Q: The target is Fe2+ transport system protein A from Methylacidiphilum: MTEEKKGRAERKTAISLAEAGIGSIFYVHSIEGSAVECHRLRELGFCEKAEVVKLAHGAMTVCLVCGSKLGLNKGLAKRIFVTSAKKDSAL

The starting binder is an antibody Fv, numbered sequentially along each chain: VH: QVQLVQSGAEVKKPGASVKVSCKASGYTFRVDFMNWVRQAPGQGLEWMGEIYWSKGKPYYDEKFQGRVTMTRDTSISTAYMELSRLRSDDTAVYYCARQIYVRNQEYIYWGQGTTVTVSS VL: DIQMTQSPSFLSASVGDRVTITCRASQSILSELAWYQQKPEKAPKRLIYKASSLESGVPSRFSGSGSGTEFTLTISSLQPEDFATYYCQQRSTSTWTFGQGTKLEIK

Co-folded model of the target and the binder:
Amino acid sequence: MTEEKKGRAERKTAISLAEAGIGSIFYVHSIEGSAVECHRLRELGFCEKAEVVKLAHGAMTVCLVCGSKLGLNKGLAKRIFVTSAKKDSAL
Amino acid sequence: QVQLVQSGAEVKKPGASVKVSCKASGYTFRVDFMNWVRQAPGQGLEWMGEIYWSKGKPYYDEKFQGRVTMTRDTSISTAYMELSRLRSDDTAVYYCARQIYVRNQEYIYWGQGTTVTVSS
Amino acid sequence: DIQMTQSPSFLSASVGDRVTITCRASQSILSELAWYQQKPEKAPKRLIYKASSLESGVPSRFSGSGSGTEFTLTISSLQPEDFATYYCQQRSTSTWTFGQGTKLEIK
Repeated sequence: MTEEKKGRAERKTAISLAEAGIGSIFYVHSIEGSAVECHRLRELGFCEKAEVVKLAHGAMTVCLVCGSKLGLNKGLAKRIFVTSAKKDSAL
Repeated sequence: QVQLVQSGAEVKKPGASVKVSCKASGYTFRVDFMNWVRQAPGQGLEWMGEIYWSKGKPYYDEKFQGRVTMTRDTSISTAYMELSRLRSDDTAVYYCARQIYVRNQEYIYWGQGTTVTVSS
Repeated sequence: DIQMTQSPSFLSASVGDRVTITCRASQSILSELAWYQQKPEKAPKRLIYKASSLESGVPSRFSGSGSGTEFTLTISSLQPEDFATYYCQQRSTSTWTFGQGTKLEIK
């Protein structure tokens, strides 16, 4: 794949954590939000290439990141984008 | 097949500690939690906390924070729950419950339970 | 904190009856609800997960329904081996919360 096609393929396969399937391993691609919101999400472990597993989708999006189990409200889960491939992320 | 075998019944005095073990059968899973749930006589189920197997990182229910310690030893596939400063109302059956995720599916397996009696 | 309330607390029914047990959450848990059966001196056994999905090996007379805050477990034709206590469990947060239980006695 050319660099342009590789970039488009990665973007097309990135989904929000809210859309992610339960039990599969994903990797953080990017985070949307204000600088303050992004900083807080990174403090929680949502850094570029961090491994994330979605465990439940209910009152919260329950996920596993950096060895920690977290409950995220739905607004935050929609702002975290992940891929199934372990590649460079656009942070 | 996943099987969980817990340590035997314990009788303790108030103020003591108890450490319950839970040995898991053979298989290793990447997303694997050992939960601990207790049940006082004639009462319902009460979640105490969990330990993330891969990292050995525990998460406790607020009620037990400061009195419970959950650990695991990967070399013998065994999880432990230790409850300190025991009181008579800690008398219960303590269950381990293994929660694993494989191919978008969650599985939960339970140990047989360990009776802990706290009496003077 | 999400509170889970079951009703009834006790239920007596005859073999062959259709029985229904209700579980109410204090706030929406979407479909992250499980049903457990526990027989005396035995560990709990999960029957239903994600509100309506039947666990492997569980008889088809068991079914679950509901979403949001109100859920039901139904046994379409009660059998003698269904004498047990039933618990609902929410899993929509980072913790587990069980209902207080429903004891089902067979006449």

A: Every structure and binding change here comes from computational prediction, not measurement.

Q: Assume heavy Y59E is introduced. Is binding to the target predicted to drop?

A: No, it's predicted to stay level. Heavy Tyr59, in CDR-H2, has no lasting contact with the target, and glutamate only grazes target Lys69, against which heavy Glu50 stops packing. Another negative charge near that lysine brings no evident benefit, so the starting sequence remains the working design.

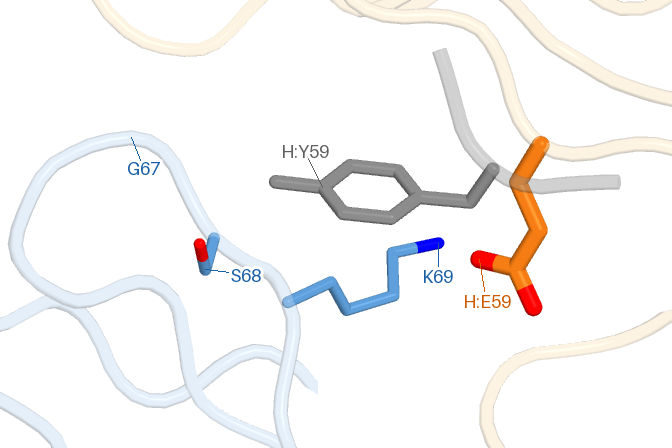
Heavy Y59E beside target Gly67, Ser68 and Lys69, with the old side chain gray, the new one orange and target residues blue. Only one of the repeated predictions is pictured each time, with dashes for its possible hydrogen bonds; the text counts only contacts that most of the models share.

Q: Rank light I29M against the working design: which binds more strongly?

A: The variant is predicted to be stronger, and becomes the working design. Light Ile29, in CDR-L1, brushes target Gly58 and Ala59, whereas methionine makes no consistent contact. The binder shifts: light Thr93 comes against target Lys69 and Leu70, while some packing on target His57 and Gly58 is lost, as is that of heavy Glu50 on Lys69. Any benefit is probably indirect, through how the binder sits.

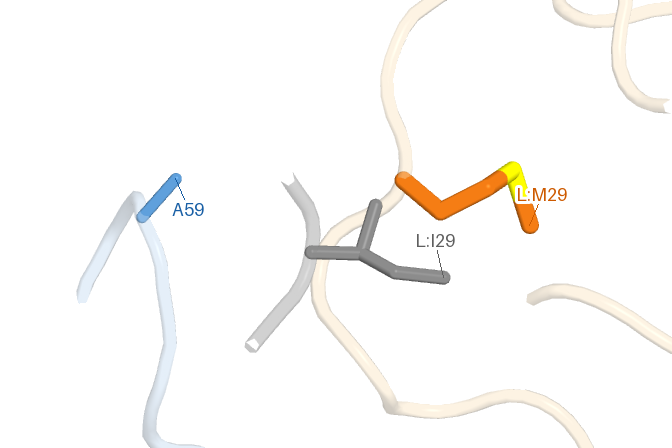
Light I29M beside target Ala59.

Q: Does heavy Q99Y improve binding to the target?

A: No, it makes predicted binding far worse. Heavy Gln99, in CDR-H3, lightly touches target Lys69. With tyrosine, the binder cannot be placed reliably on the target, so there are no new contacts to interpret. A rigid aromatic ring may not fit where the slimmer glutamine does, and the working design keeps Gln99.

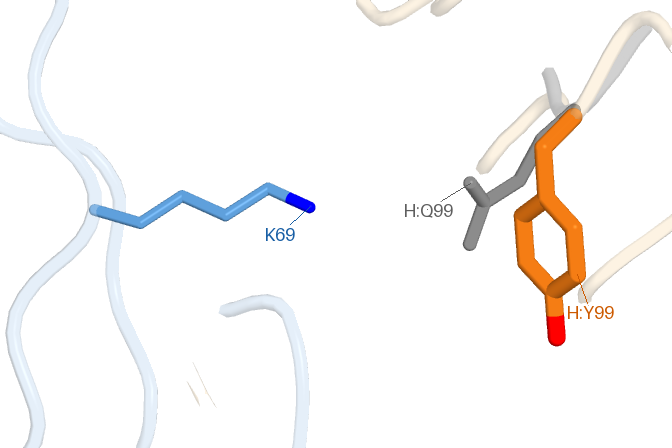
Heavy Q99Y beside target Lys69.

Q: Does light S94M bring about stronger binding than the working design has?

A: Yes, stronger binding is predicted. Light Ser94, in CDR-L3, scarcely reaches target Lys69, but methionine lies along the target strand at Lys69, Leu70 and Gly71. As the binder shifts, heavy Glu50 packs against target Lys69, heavy Lys55 meets target Gly67, and heavy Tyr101 hydrogen-bonds to the backbone of target Leu55. Heavy Phe33 and light Thr93 give up their packing on the Lys69 stretch. A long, flexible, nonpolar side chain plausibly covers surface that serine cannot. The swap joins light I29M in the working design.

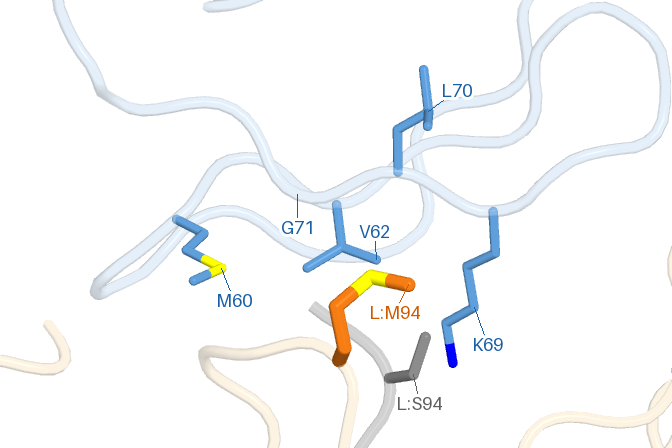
Light S94M, with the old binder laid onto the new pose, beside target Met60, Val62, Lys69, Leu70 and Gly71.

Q: What happens to binding in the light S92L design?

A: It is predicted to fall sharply. Light Ser92, in CDR-L3, nestles against target Gly58 and Ala59, forms backbone-to-backbone hydrogen bonds with target Ala59 and Met60, and also bonds to the Ala59 backbone through its side chain. Leucine leaves no trustworthy model of the complex. It has no hydroxyl and may be too bulky for so close an approach, so serine stays.

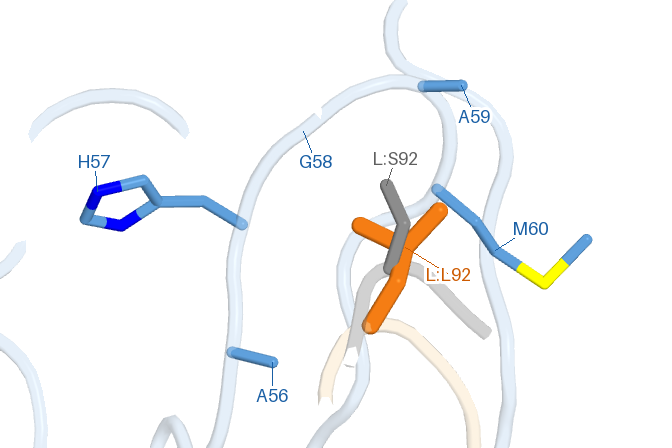
Light S92L beside the target stretch from Ala56 to Met60.

Q: If heavy R103E is made, would you call the result a stronger or weaker binder?

A: Neither; the prediction is comparable to before. Heavy Arg103, in CDR-H3, only skims target Gly23, and glutamate holds no contact. Since reversing the charge changes so little, charge seems unimportant here. The swap is not carried forward.

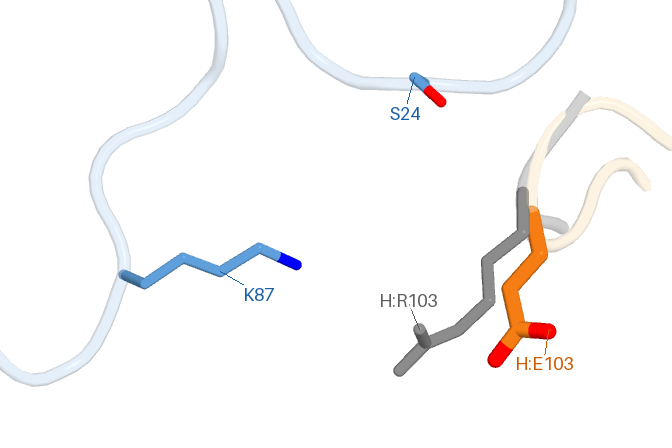
Heavy R103E with target Ser24 and Lys87.

Q: Assume heavy F29H is introduced. Is binding predicted to drop?

A: No, it's predicted to hold level. Neither phenylalanine nor histidine at this CDR-H1 position stays in touch with the target, so a more polar ring has no interaction there to gain or spoil. The working design is unchanged.

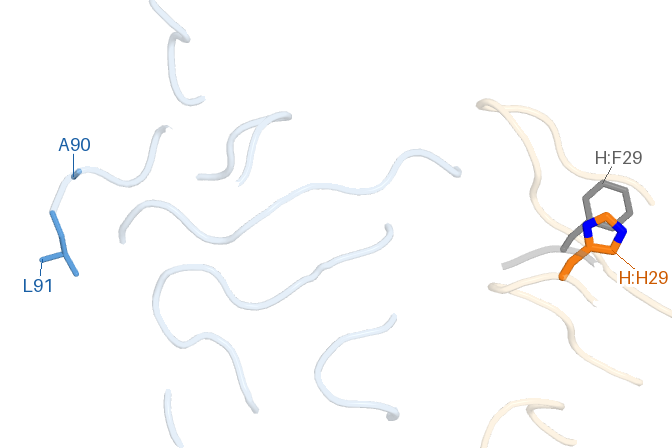
Heavy F29H with target Ala90 and Leu91.

Q: Rank heavy Y52A against the working design: which binds more strongly?

A: The working design is predicted to bind more strongly, and is retained. Heavy Tyr52, in CDR-H2, rests against target Leu64 and Gly67, and alanine loses that contact. A broad ring suits a nonpolar leucine next to a glycine's exposed backbone, whereas a methyl group is presumably too short to reach.

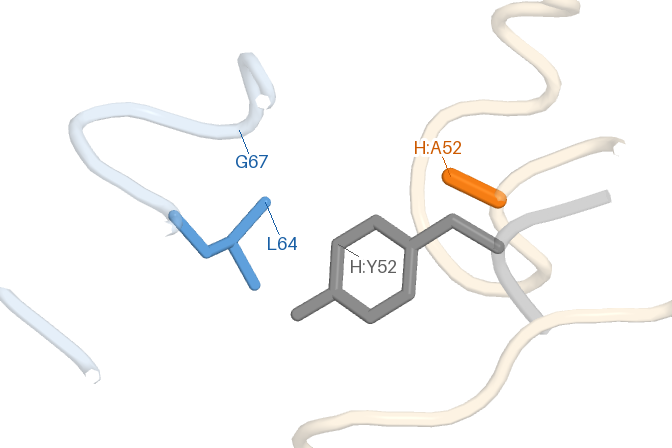
Heavy Y52A beside target Leu64 and Gly67.

Q: Does heavy F29T improve binding to the target?

A: No, it's predicted to be roughly neutral. Threonine, like heavy Phe29, makes no persistent contact with the target. Modelled binding thus seems not to need a ring at this CDR-H1 position, though that says little about the antibody's own stability. Phenylalanine stays.

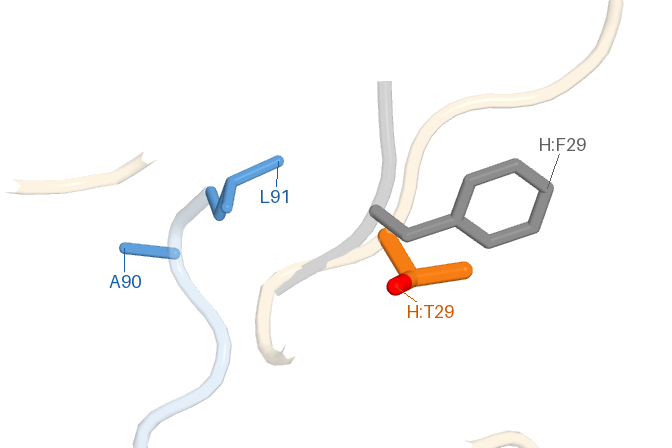
Heavy F29T with target Ala90 and Leu91.

Q: Does light S92D bring about stronger binding than the working design has?

A: No, predicted binding weakens greatly, and the swap is dropped. Aspartate preserves serine's packing and hydrogen bonds along target Gly58 to Met60, and light Met94 even gains a backbone hydrogen bond to target Lys69. However, light Glu32 loses its packing and hydrogen bond with target His57, and heavy Lys55 leaves target Gly67. The contacts at position 92 don't explain the drop. One possibility is the cost of burying a negative charge against the target's backbone.

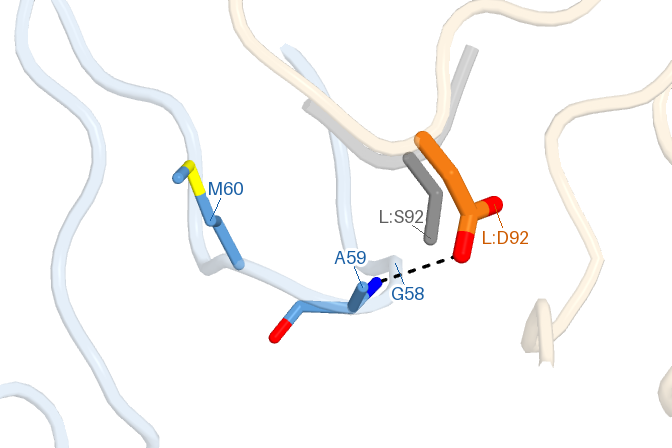
Light S92D beside target Gly58, Ala59 and Met60.

Q: What happens to binding in the light S92F design?

A: It is expected to go down steeply. Serine's close fit against the target loop gives way to a complex with no dependable arrangement. Taken with leucine and aspartate, this suggests a site that needs a small, uncharged residue. The working design keeps light Ser92.

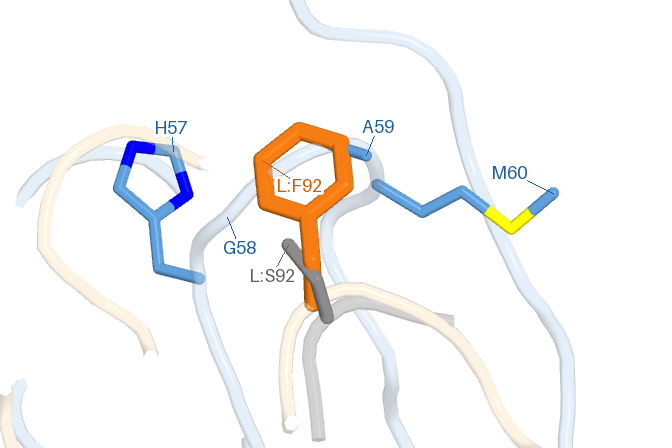
Light S92F, laid onto the earlier design's pose, beside target His57, Gly58, Ala59 and Met60.

Q: If heavy Y52K is made, would you call the result a stronger or weaker binder?

A: Weaker, by the prediction. Lysine still reaches target Leu64 but misses Gly67. Elsewhere in CDR-H2, heavy Lys55 also loses target Gly67, and heavy Lys57 loses its hydrogen bond to target Ser68. A flexible, charged chain apparently cannot replace tyrosine's flat surface, just as alanine cannot, so heavy Tyr52 stays.

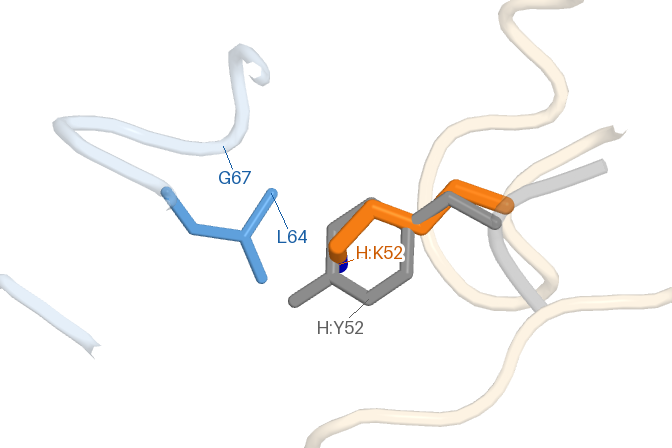
Heavy Y52K beside target Leu64 and Gly67.

Q: Assume light R91K is introduced. Is binding predicted to drop?

A: No, it's predicted to stay about the same. Light Arg91, in CDR-L3, grazes target Leu55 and Ala56, and lysine grazes only Ala56. Heavy Val31 gains packing on target Leu64, while light Ser92 loses its packing and backbone-to-backbone bond with target Ala59. The charge is conserved and these changes may offset each other. Arginine remains in the working design.

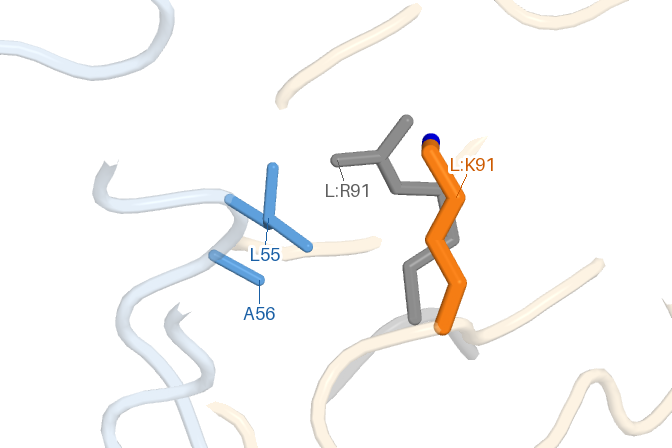
Light R91K beside target Leu55 and Ala56.

Q: Rank heavy V31F against the working design: which binds more strongly?

A: The working design has the stronger predicted binding, so valine stays. Heavy Val31, in CDR-H1, sits against target Val53, and phenylalanine reaches target Ile25 and Leu64 as well. That wider nonpolar contact doesn't account for the loss. The ring may crowd the patch, since touching more residues need not mean fitting them better.

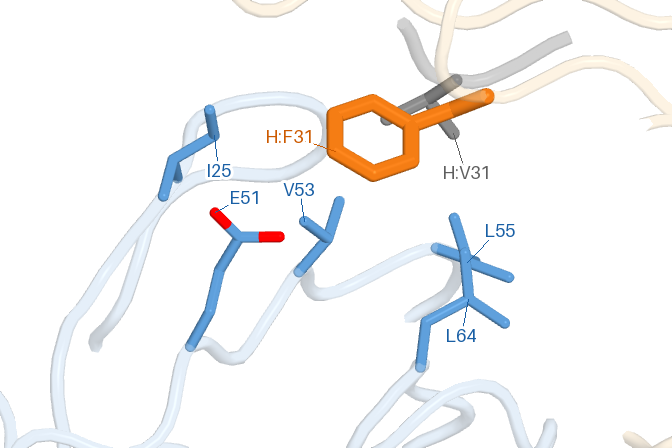
Heavy V31F beside target Ile25, Glu51, Val53, Leu55 and Leu64.

Q: Does heavy R103P improve binding to the target?

A: Yes, predicted binding improves, and the swap enters the working design. Where heavy Arg103 skims only target Gly23, proline lightly touches target Ile22, Gly23 and Ser24. Heavy Phe33 regains packing on target Lys69, though heavy Tyr101 loses target Gly23 and its hydrogen bond to target Leu55. These mixed changes offer no clear cause. Proline restricts the backbone, so it may hold CDR-H3 in a shape that suits the target loop.

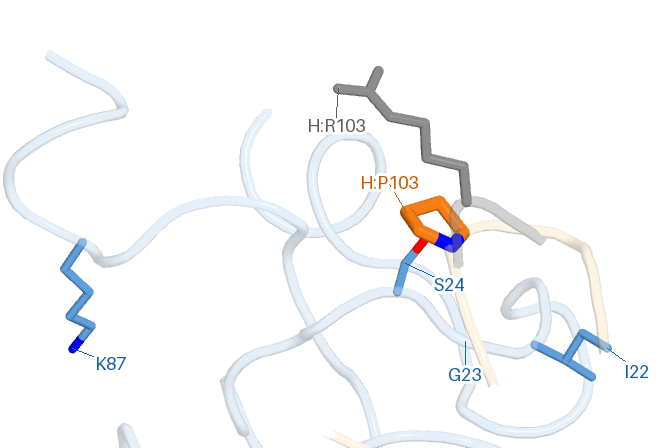
Heavy R103P with target Ile22, Gly23, Ser24 and Lys87.

Q: Does heavy P103Q bring about stronger binding than the working design has?

A: No, modelled binding weakens, so proline stays. Glutamine loses the light touch on target Ile22 to Ser24, although heavy Tyr101 gains packing on target Ile22 and Gly23 and recovers its bond to target Leu55. Arginine, glutamate and glutamine are all flexible, which fits the idea that proline helps through its rigidity.

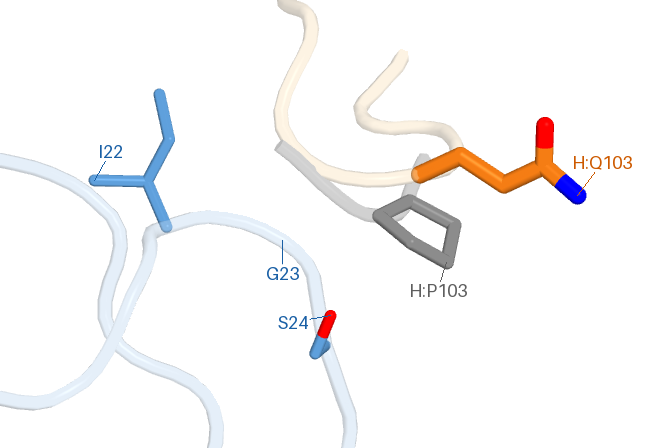
Heavy P103Q beside target Ile22, Gly23 and Ser24.

Q: What happens to binding in the light M29I design?

A: It is predicted to stay put. Light Met29 now brushes target His57, Gly58 and Ala59. The original isoleucine brushes just Gly58 and Ala59, and light Ser92 loses its backbone-to-backbone bond with target Ala59. Methionine's earlier advantage is not evident alongside the later swaps, so it may depend on context. The working design keeps it.

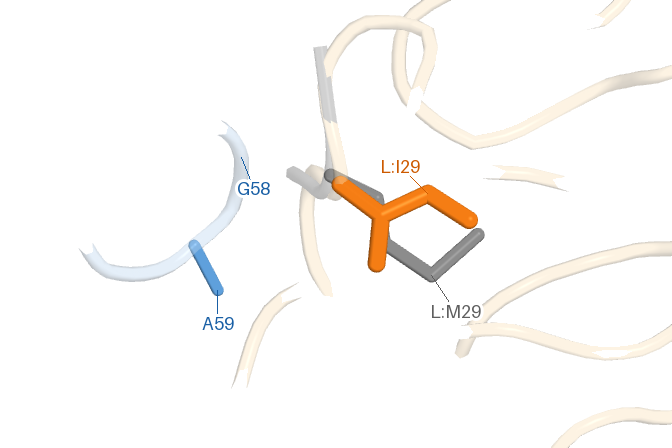
Light M29I beside target Gly58 and Ala59.

Q: Which design ranks best overall?

A: The one carrying light I29M/S94M and heavy R103P. It is predicted to bind far better than the starting design, and its interface is modelled with confidence.

Its sequence is: VH: QVQLVQSGAEVKKPGASVKVSCKASGYTFRVDFMNWVRQAPGQGLEWMGEIYWSKGKPYYDEKFQGRVTMTRDTSISTAYMELSRLRSDDTAVYYCARQIYVPNQEYIYWGQGTTVTVSS VL: DIQMTQSPSFLSASVGDRVTITCRASQSMLSELAWYQQKPEKAPKRLIYKASSLESGVPSRFSGSGSGTEFTLTISSLQPEDFATYYCQQRSTMTWTFGQGTKLEIK

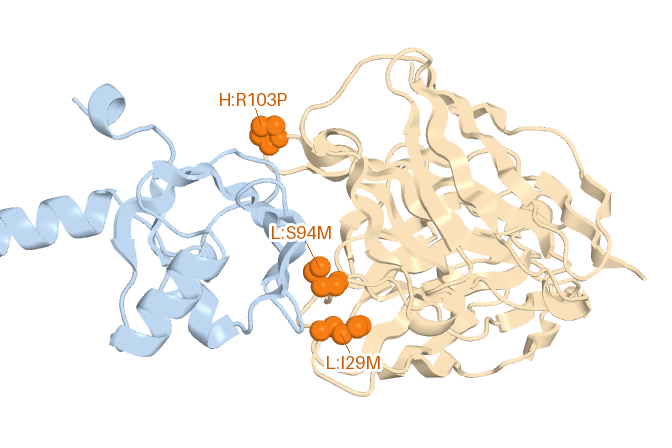
The whole final complex, with the target pale blue, the binder pale orange and the side chains that differ from the start as orange spheres.

Q: What does this target want from a binder?

A: The predictions favor a close fit by CDR-L3. Small, uncharged light Ser92 pairs with the backbone of target Ala59 and Met60, light Thr93 rests on Met60, and long, nonpolar light Met94 covers target Lys69 to Gly71. On the heavy chain, they favor aromatic Tyr52 over target Leu64 and Gly67, compact Val31 against target Val53 and Leu64, and Pro103 beside the target's Ile22 to Ser24 loop.

Other modelled contacts are untested by swaps. Heavy Arg30 and Glu50 form salt bridges with target Glu51 and Lys69 respectively, heavy Phe33 and Tyr101 cover target Leu55, and light Glu32 hydrogen-bonds to the backbone of target His57.

The predictions weigh most heavily against bulk or negative charge at light 92 and tyrosine at heavy 99. They also disfavor losing the ring at heavy 52, phenylalanine at heavy 31, and trading proline for glutamine at heavy 103. The swaps at heavy 29, heavy 59 and light 91, which have little or no target contact, leave predicted binding about level.